Substitutions in a nanobody against a Bacillota ubiquitin-like domain-containing protein

The target is a ubiquitin-like domain-containing protein from Bacillota: MDYIMITLQTADGRQADLKVPAFVPVGDLLDMLEEALQLRKGPQTRLQAEPLGRILQSAKTLGEQGVCHGALLTVIS

The starting nanobody, numbered sequentially rather than by an antibody scheme: EVQLVESGGGLVKPGGSLRLSCAASGFTFSDYIMAWFRQAPGKEREFVSAILKSGKPLYADSVKGRFTISRDNAKNSLYLQMNSLRAEDTAVYYCAALQVSTNPSIFAYWGQGTLVTVSS

Structure prediction before any mutation:
């Protein structure tokens, strides 16, 4: 499967259910989300994954970090 | 009746160059993130490159510095300039239109693919 179903929660309170590519590094994924959802981000922007309870590393993919279908990804600025 | 039609694949020697094209119709091209994926025999499909609506390019590490993605919204066309080709680049290359939005029922449209073979 080339994608993961996740729920994205933005810093401004928006929530969206998304299909996202599982094989793109998180930093590149954030760039795609920035454009697609008009998400404001900077160089310190991260994603926190639940239920994992961890802030994801930008250089790794969702799959490499154990993010599964149904995860909640919260934008941390 | 969304259509994505790839062209420009072929046989090329290592170190050579190819330019892939993708002609799109049936959707509002400028509203989509456009991307290239590839699948080598016996391997999973892998991300190659994407270009955002703003024109910002993204690349897989394996192709950075060798491949250049571009789009022409007026012509509904996506391009991939592939330089310094290696045997490992041998694959079927697919054009994709991606929509990462609040409507997850429509994630991607895919082309039929064009074969790139890099061999001596």
């Amino acid at each position: 499967m080339d994608y993961i179903m996740i729920t994205l929660q933005t810093a401004d309170g928006r929530q969206a259910d998304l299909k996202v590519p599982a094989f793109v590094p998180v930093g590149d994924l954030l760039d795609m989300l920035e454009e697609a959802l008009q998400l404001r981000k900077g160089p310190q922007t991260r994603l926190q994954a639940e239920p994992l309870g961890r802030i994801l590393q930008s250089a790794k993919t969702l799959g490499e970090q154990g993010v599964c279908h149904g995860a909640l990804l919260t934008v941390i600025s | 009746e969304v259509q994505l039609v790839e062209s420009g694949g072929g046989l090329v020697k290592p170190g050579g160059s190819l330019r892939l094209s993708c002609a799109a119709s049936g959707f509002t091209f400028s509203d989509y993130i456009m991307a290239w994926f590839r699948q080598a025999p016996g391997k999973e499909r892998e991300f190659v490159s994407a270009i955002l609506k703003s024109g910002k390019p993204l690349y897989a590490d394996s192709v950075k510095g060798r491949f250049t993605i571009s789009r022409d919204n007026a012509k509904n066309s996506l391009y991939l300039q592939m330089n310094s080709l290696r045997a490992e680049d041998t694959a079927v290359y697919y054009c994709a239109a991606l929509q990462v939005s609040t409507n997850p029922s429509i994630f991607a449209y895919w082309g039929q693919g064009t074969l790139v073979t890099v061999s001596s």

All structures and binding effects here are computed predictions, so experiments might show something different.

1. What do Leu58Lys and Leu98Ile do to binding? Result: Predicted binding weakens, so the starting design remains the template, the best design so far. In CDR2, Leu58 rests against Asp28, Asp31 and Met32 of the target's helix, while Leu98 in CDR3 grazes that same methionine. The candidate cannot be placed reliably on the target. Lysine might suit the aspartates yet cover the methionine poorly, though either substitution could be responsible.

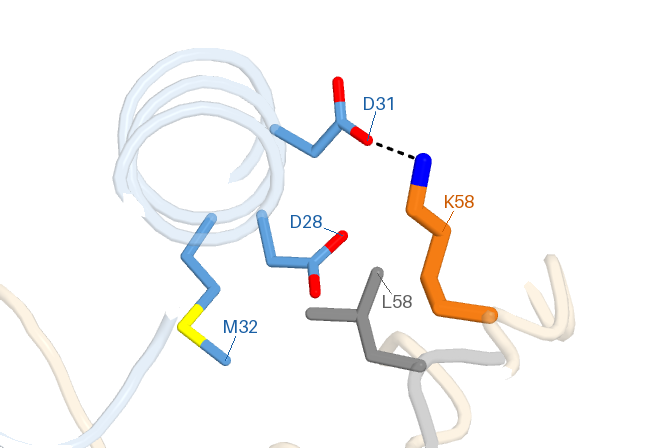
Leu58Lys, with the old side chain in gray, the new one in orange, and target residues Asp28, Asp31 and Met32 in blue. In every panel, a dashed line is a polar contact in that particular model; the text counts only contacts that most of the models share.

2. Should Val100Gln go into the affinity-maturation round? Result: No; it is predicted to undermine binding. Val100 in CDR3 sits against the target's Leu18, Leu33 and Ala36, and with glutamine no dependable binding mode emerges. These nonpolar side chains probably offer a polar amide little in return for the water it must shed.

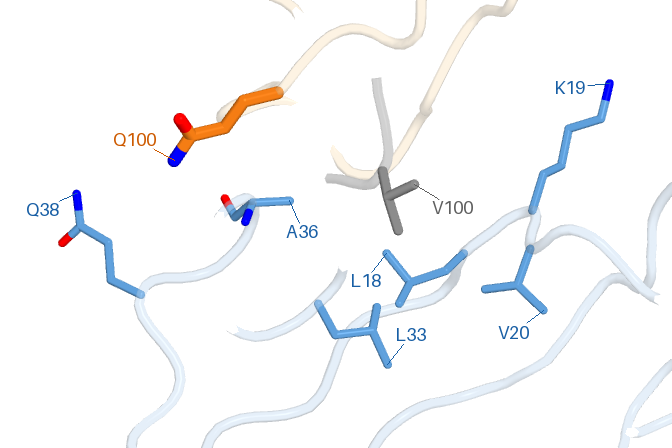
Val100Gln overlaid on the template's pose, with target residues including Leu18, Leu33 and Ala36.

3. Would Leu52Ile with Thr102Ser make a stronger or a weaker candidate? Result: Neither; it is predicted to be about equivalent, and the template stays. Leu52 in CDR2 lies against the target's Asp31, Met32 and Glu35, whereas isoleucine meets Asp28. In CDR3, position 102 trades packing against target Ala16 for a light touch on Asp17 and Leu18. Elsewhere, gains may offset losses: for example, binder Lys56 gains a salt bridge to target Asp28, while binder Lys53 loses its backbone hydrogen bond to target Glu35.

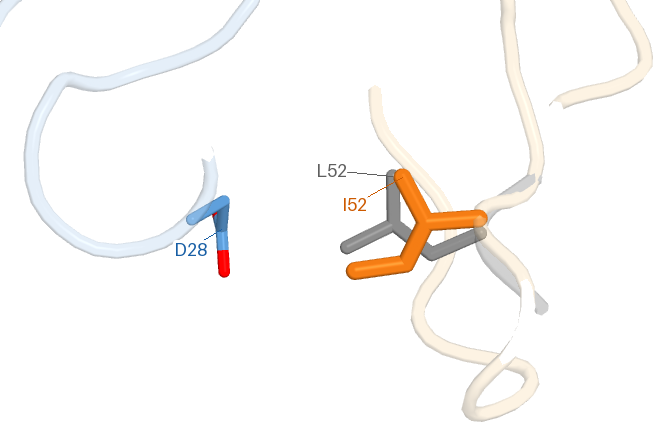
Leu52Ile beside target Asp28, with the old binder overlaid on the new pose.

4. Is Leu52Lys with Val100Leu better, worse or a tie? Result: Worse, by prediction. The template's Leu52 covers part of the target's helix and its Val100 meets the nonpolar patch around target Leu33, but the candidate has no trustworthy fit. A charge beside target Met32 or extra bulk in that patch could each be the cause.

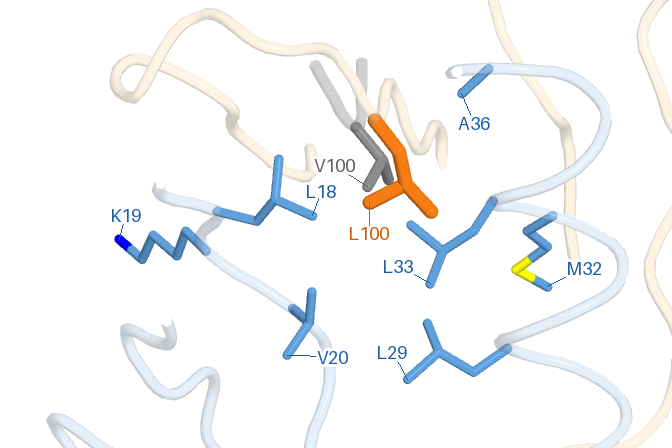
Val100Leu among target residues including Leu18, Val20, Met32 and Leu33.

5. Is the Leu58Tyr variant a stronger binder? Result: No, it is modelled as weaker. Leucine fits against the target's Asp28, Asp31 and Met32, while tyrosine leaves the binder's placement uncertain. Together with the earlier lysine, this suggests that the site prefers a moderately sized aliphatic side chain.

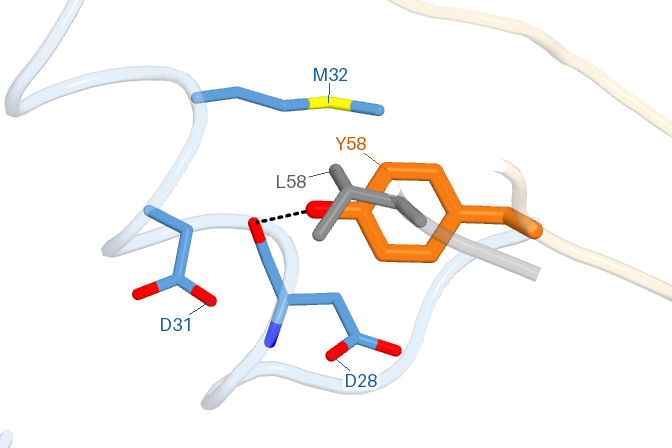
Leu58Tyr with target Asp28, Asp31 and Met32.

6. What consequence do Leu52Thr and Leu98Lys have for binding? Result: Binding is expected to weaken. Both leucines reach target Met32 in the template, Leu98 only marginally, and no convincing complex is found without them. A shorter polar residue and a charged one plausibly make poorer neighbours for methionine, although their effects cannot be separated.

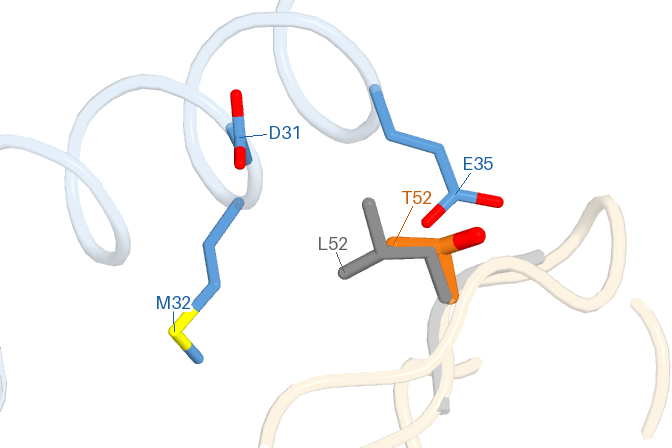
Leu52Thr overlaid on the template's pose, with target Asp31, Met32 and Glu35.

7. Should Leu52Asp be taken into affinity maturation? Result: No; it appears to undermine predicted binding. The new contacts cannot be read reliably, but the old ones suggest a reason. Aspartate would remove nonpolar cover from target Met32 and put a negative charge near the target's Asp31 and Glu35.

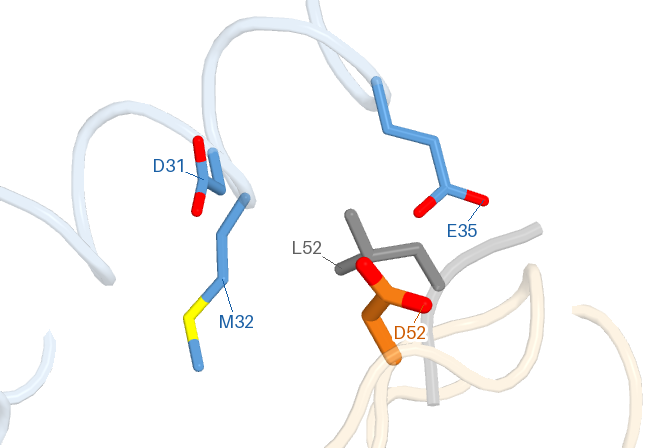
Leu52Asp with target Asp31, Met32 and Glu35.

8. Would Leu52Asn with Lys53Asn bind more strongly or more weakly? Result: More weakly, the prediction suggests. In the template, both CDR2 residues lean on target Glu35, and Lys53 also makes a backbone hydrogen bond to it. The candidate finds no clear docking position. Lys53Asn may contribute, but the outcome fits the other polar replacements of Leu52.

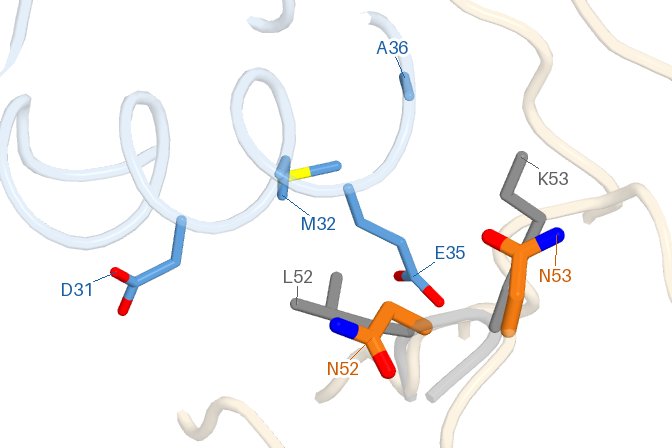
Leu52Asn and Lys53Asn overlaid on the template's pose, with target Asp31, Met32, Glu35 and Ala36.

9. Does Lys53Glu with Phe107Ser rate as better, worse or a tie? Result: Far better in the prediction, and this candidate becomes the template. The local contacts do not explain it: Glu53 brings a like charge close to target Glu35, and Ser107 in CDR3 only brushes target Tyr3, where phenylalanine packed against Tyr3 and Lys19. Elsewhere, however, binder Lys56 gains a salt bridge to target Glu34, Leu98 meets target Phe23, and Gln99 makes a backbone hydrogen bond to target Tyr3. The pair may let the loops settle more favorably, though neither substitution can be credited alone.

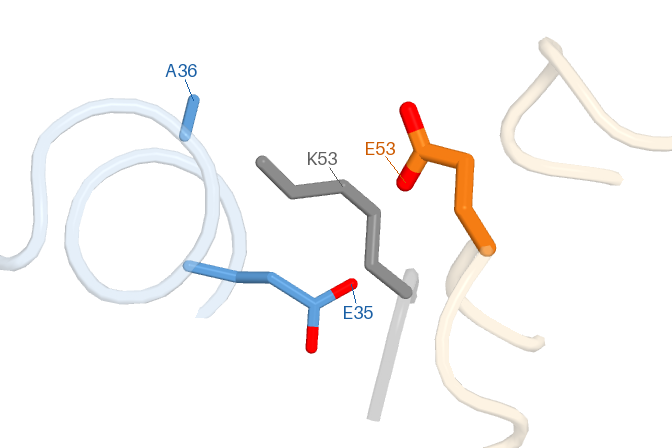
Lys53Glu with target Glu35 and Ala36.

10. Is the variant with Ser54Ile and Ser101Arg a stronger binder? Result: No, it is predicted to be far weaker than the new template. Ser54 in CDR2 hydrogen-bonds to target Glu35 through both backbone and side chain, and Ser101 in CDR3 pairs backbone to backbone with Lys19 on a target strand. The candidate yields no credible complex. Isoleucine lacks serine's hydroxyl, and arginine may be too bulky for such a close approach.

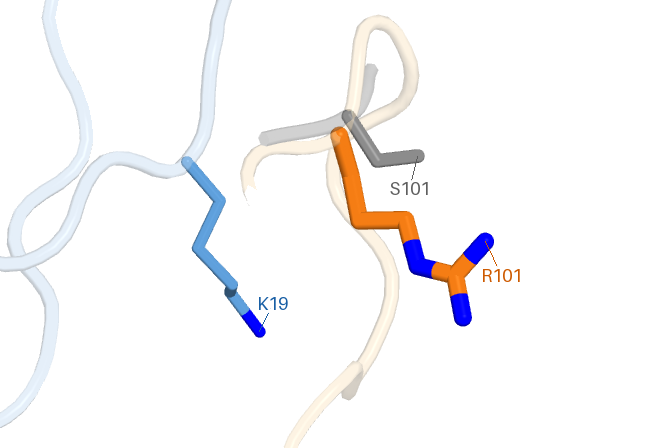
Ser101Arg with target Lys19.

11. How does Ile106Ala affect binding? Result: Computed binding becomes stronger, and the substitution joins the template. Like isoleucine, alanine at this CDR3 position nestles against the target's Tyr3 and Lys19 and makes a backbone hydrogen bond to Lys19. The unchanged contacts leave the gain unexplained, though a methyl group may do the same job with less crowding.

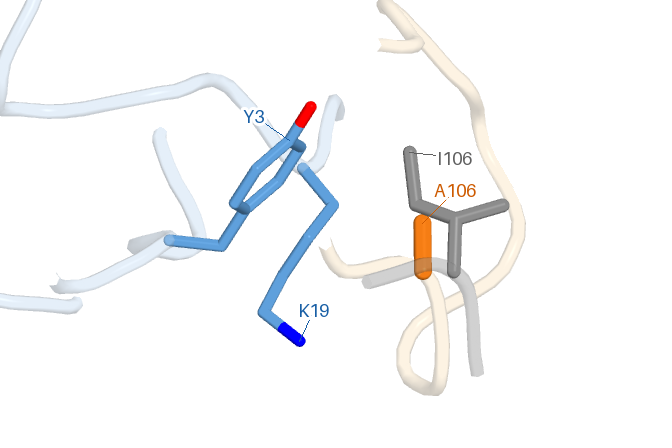
Ile106Ala with target Tyr3 and Lys19.

12. Does Ile33Leu belong in the affinity-maturation round? Result: No; it is expected to weaken binding. Ile33 in CDR1 contacts target Met32, and leucine also reaches Pro21 and Phe23 as the binder shifts. Other binder residues gather around that phenylalanine, but in the framework Arg45 loses target Met1, and Phe47 loses target Pro25 and Asp28. The added packing apparently fails to repay those losses.

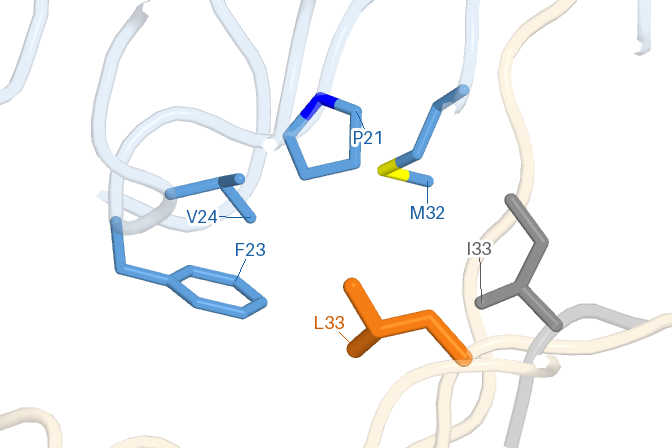
Ile33Leu with target Pro21, Phe23, Val24 and Met32.

13. Would Ser54Glu with Gln99Met give a stronger or a weaker candidate? Result: Much weaker, according to the model. Position 54 exchanges its hydrogen bonds to target Glu35 for a like-charge encounter with target Asp28. Met99 in CDR3 keeps glutamine's backbone hydrogen bond to target Tyr3, but the binder moves and loses the same Arg45 and Phe47 contacts. An acid facing an acidic helix is a plausible cause, although methionine may contribute.

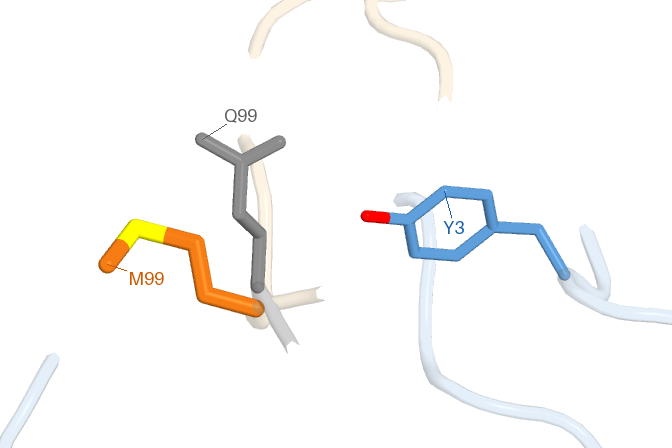
Gln99Met with target Tyr3.

14. Is Gln99Met with Pro104Lys better, worse or a tie? Result: Far worse, as modelled. These CDR3 residues make backbone hydrogen bonds in the template, Gln99 to target Tyr3 and Pro104 to target Lys19, and the candidate's position is left unresolved. Removing proline may loosen the loop, but Gln99Met is never tried alone and could share the blame.

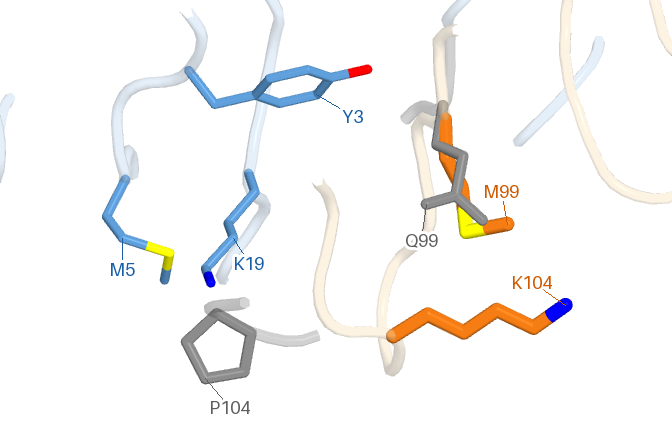
Gln99Met and Pro104Lys with target Tyr3, Met5 and Lys19.

15. Is the Lys56His variant a stronger binder? Result: No, its predicted binding is much weaker. Lys56 in CDR2 forms salt bridges with the target's Asp31 and Glu34, whereas histidine merely skims Asp28. The framework again loses its contacts with target Met1, Pro25 and Asp28. Shorter and mostly uncharged at neutral pH, histidine probably lacks the reach and charge to hold the acidic pair.

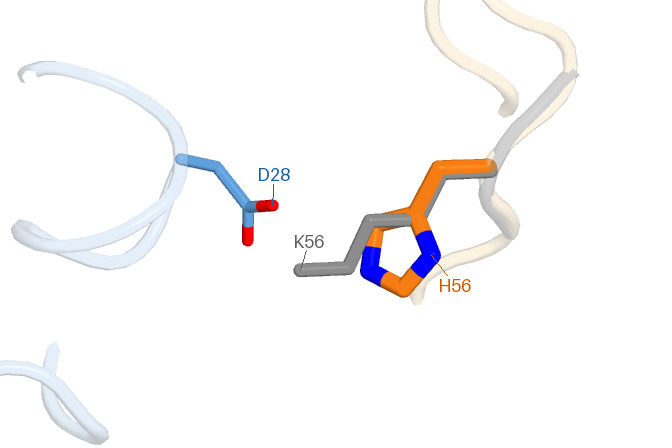
Lys56His beside target Asp28, with the old binder overlaid on the new pose.

16. What does Val100Tyr do to binding? Result: Predicted binding becomes far weaker. In this template, valine lightly touches a largely nonpolar hollow between the target's strand (Leu18 to Pro21) and helix (Leu29, Met32 and Leu33). Tyrosine presses on target Val20, Leu33 and Ala36, but the binder shifts and gives up those same framework contacts. The ring may be too large to fit without displacing the rest of the interface.

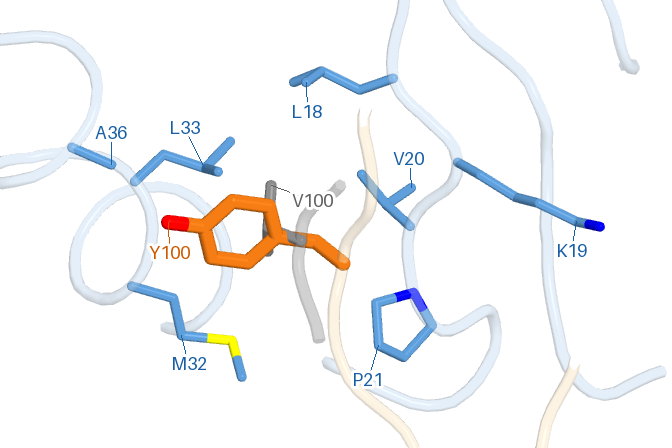
Val100Tyr among target residues including Val20, Leu33 and Ala36.

The best design carries Lys53Glu, Ile106Ala and Phe107Ser, has a confidently modelled interface, and is predicted to bind far better than the start: EVQLVESGGGLVKPGGSLRLSCAASGFTFSDYIMAWFRQAPGKEREFVSAILESGKPLYADSVKGRFTISRDNAKNSLYLQMNSLRAEDTAVYYCAALQVSTNPSASAYWGQGTLVTVSS

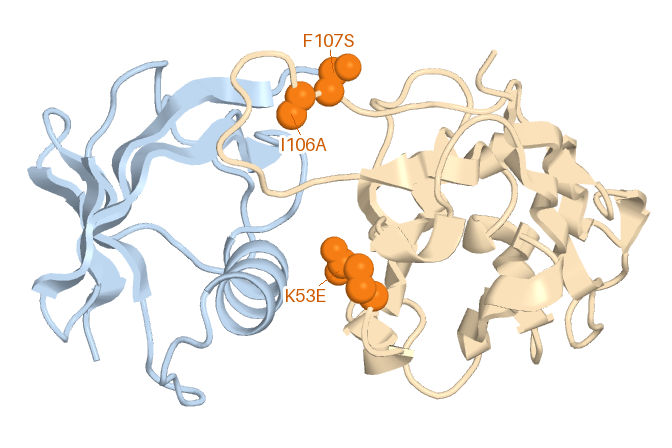
The final complex, with the target in pale blue, the binder in pale orange, and Glu53, Ala106 and Ser107 as orange spheres.

On the target's helix, the predictions favor a binder that covers Met32 and complements the surrounding acids. That means aliphatic side chains at binder positions 33, 52 and 58, a long positive one at 56, and probably a small hydroxyl at 54. Charge matching is only a partial guide, since the best design carries Glu53 beside target Glu35.

Along the target's strands, they favor backbone hydrogen bonds from binder Gln99 to target Tyr3, and from binder Ser101, Pro104 and Ala106 to target Lys19. Compact side chains suit this loop: valine at 100, alanine at 106 and, at least alongside Glu53, serine at 107. The binder's Phe37, Arg45, Phe47, Leu98 and Trp110 complete the interface against the target's loop residues Met1, Phe23 and Pro25.

The predictions argue against polar replacements at binder positions 52 and 100, tyrosine at 58 or 100, and histidine in place of Lys56. Even a conservative substitution such as Ile33Leu is disfavored when its new packing comes with the loss of established framework contacts.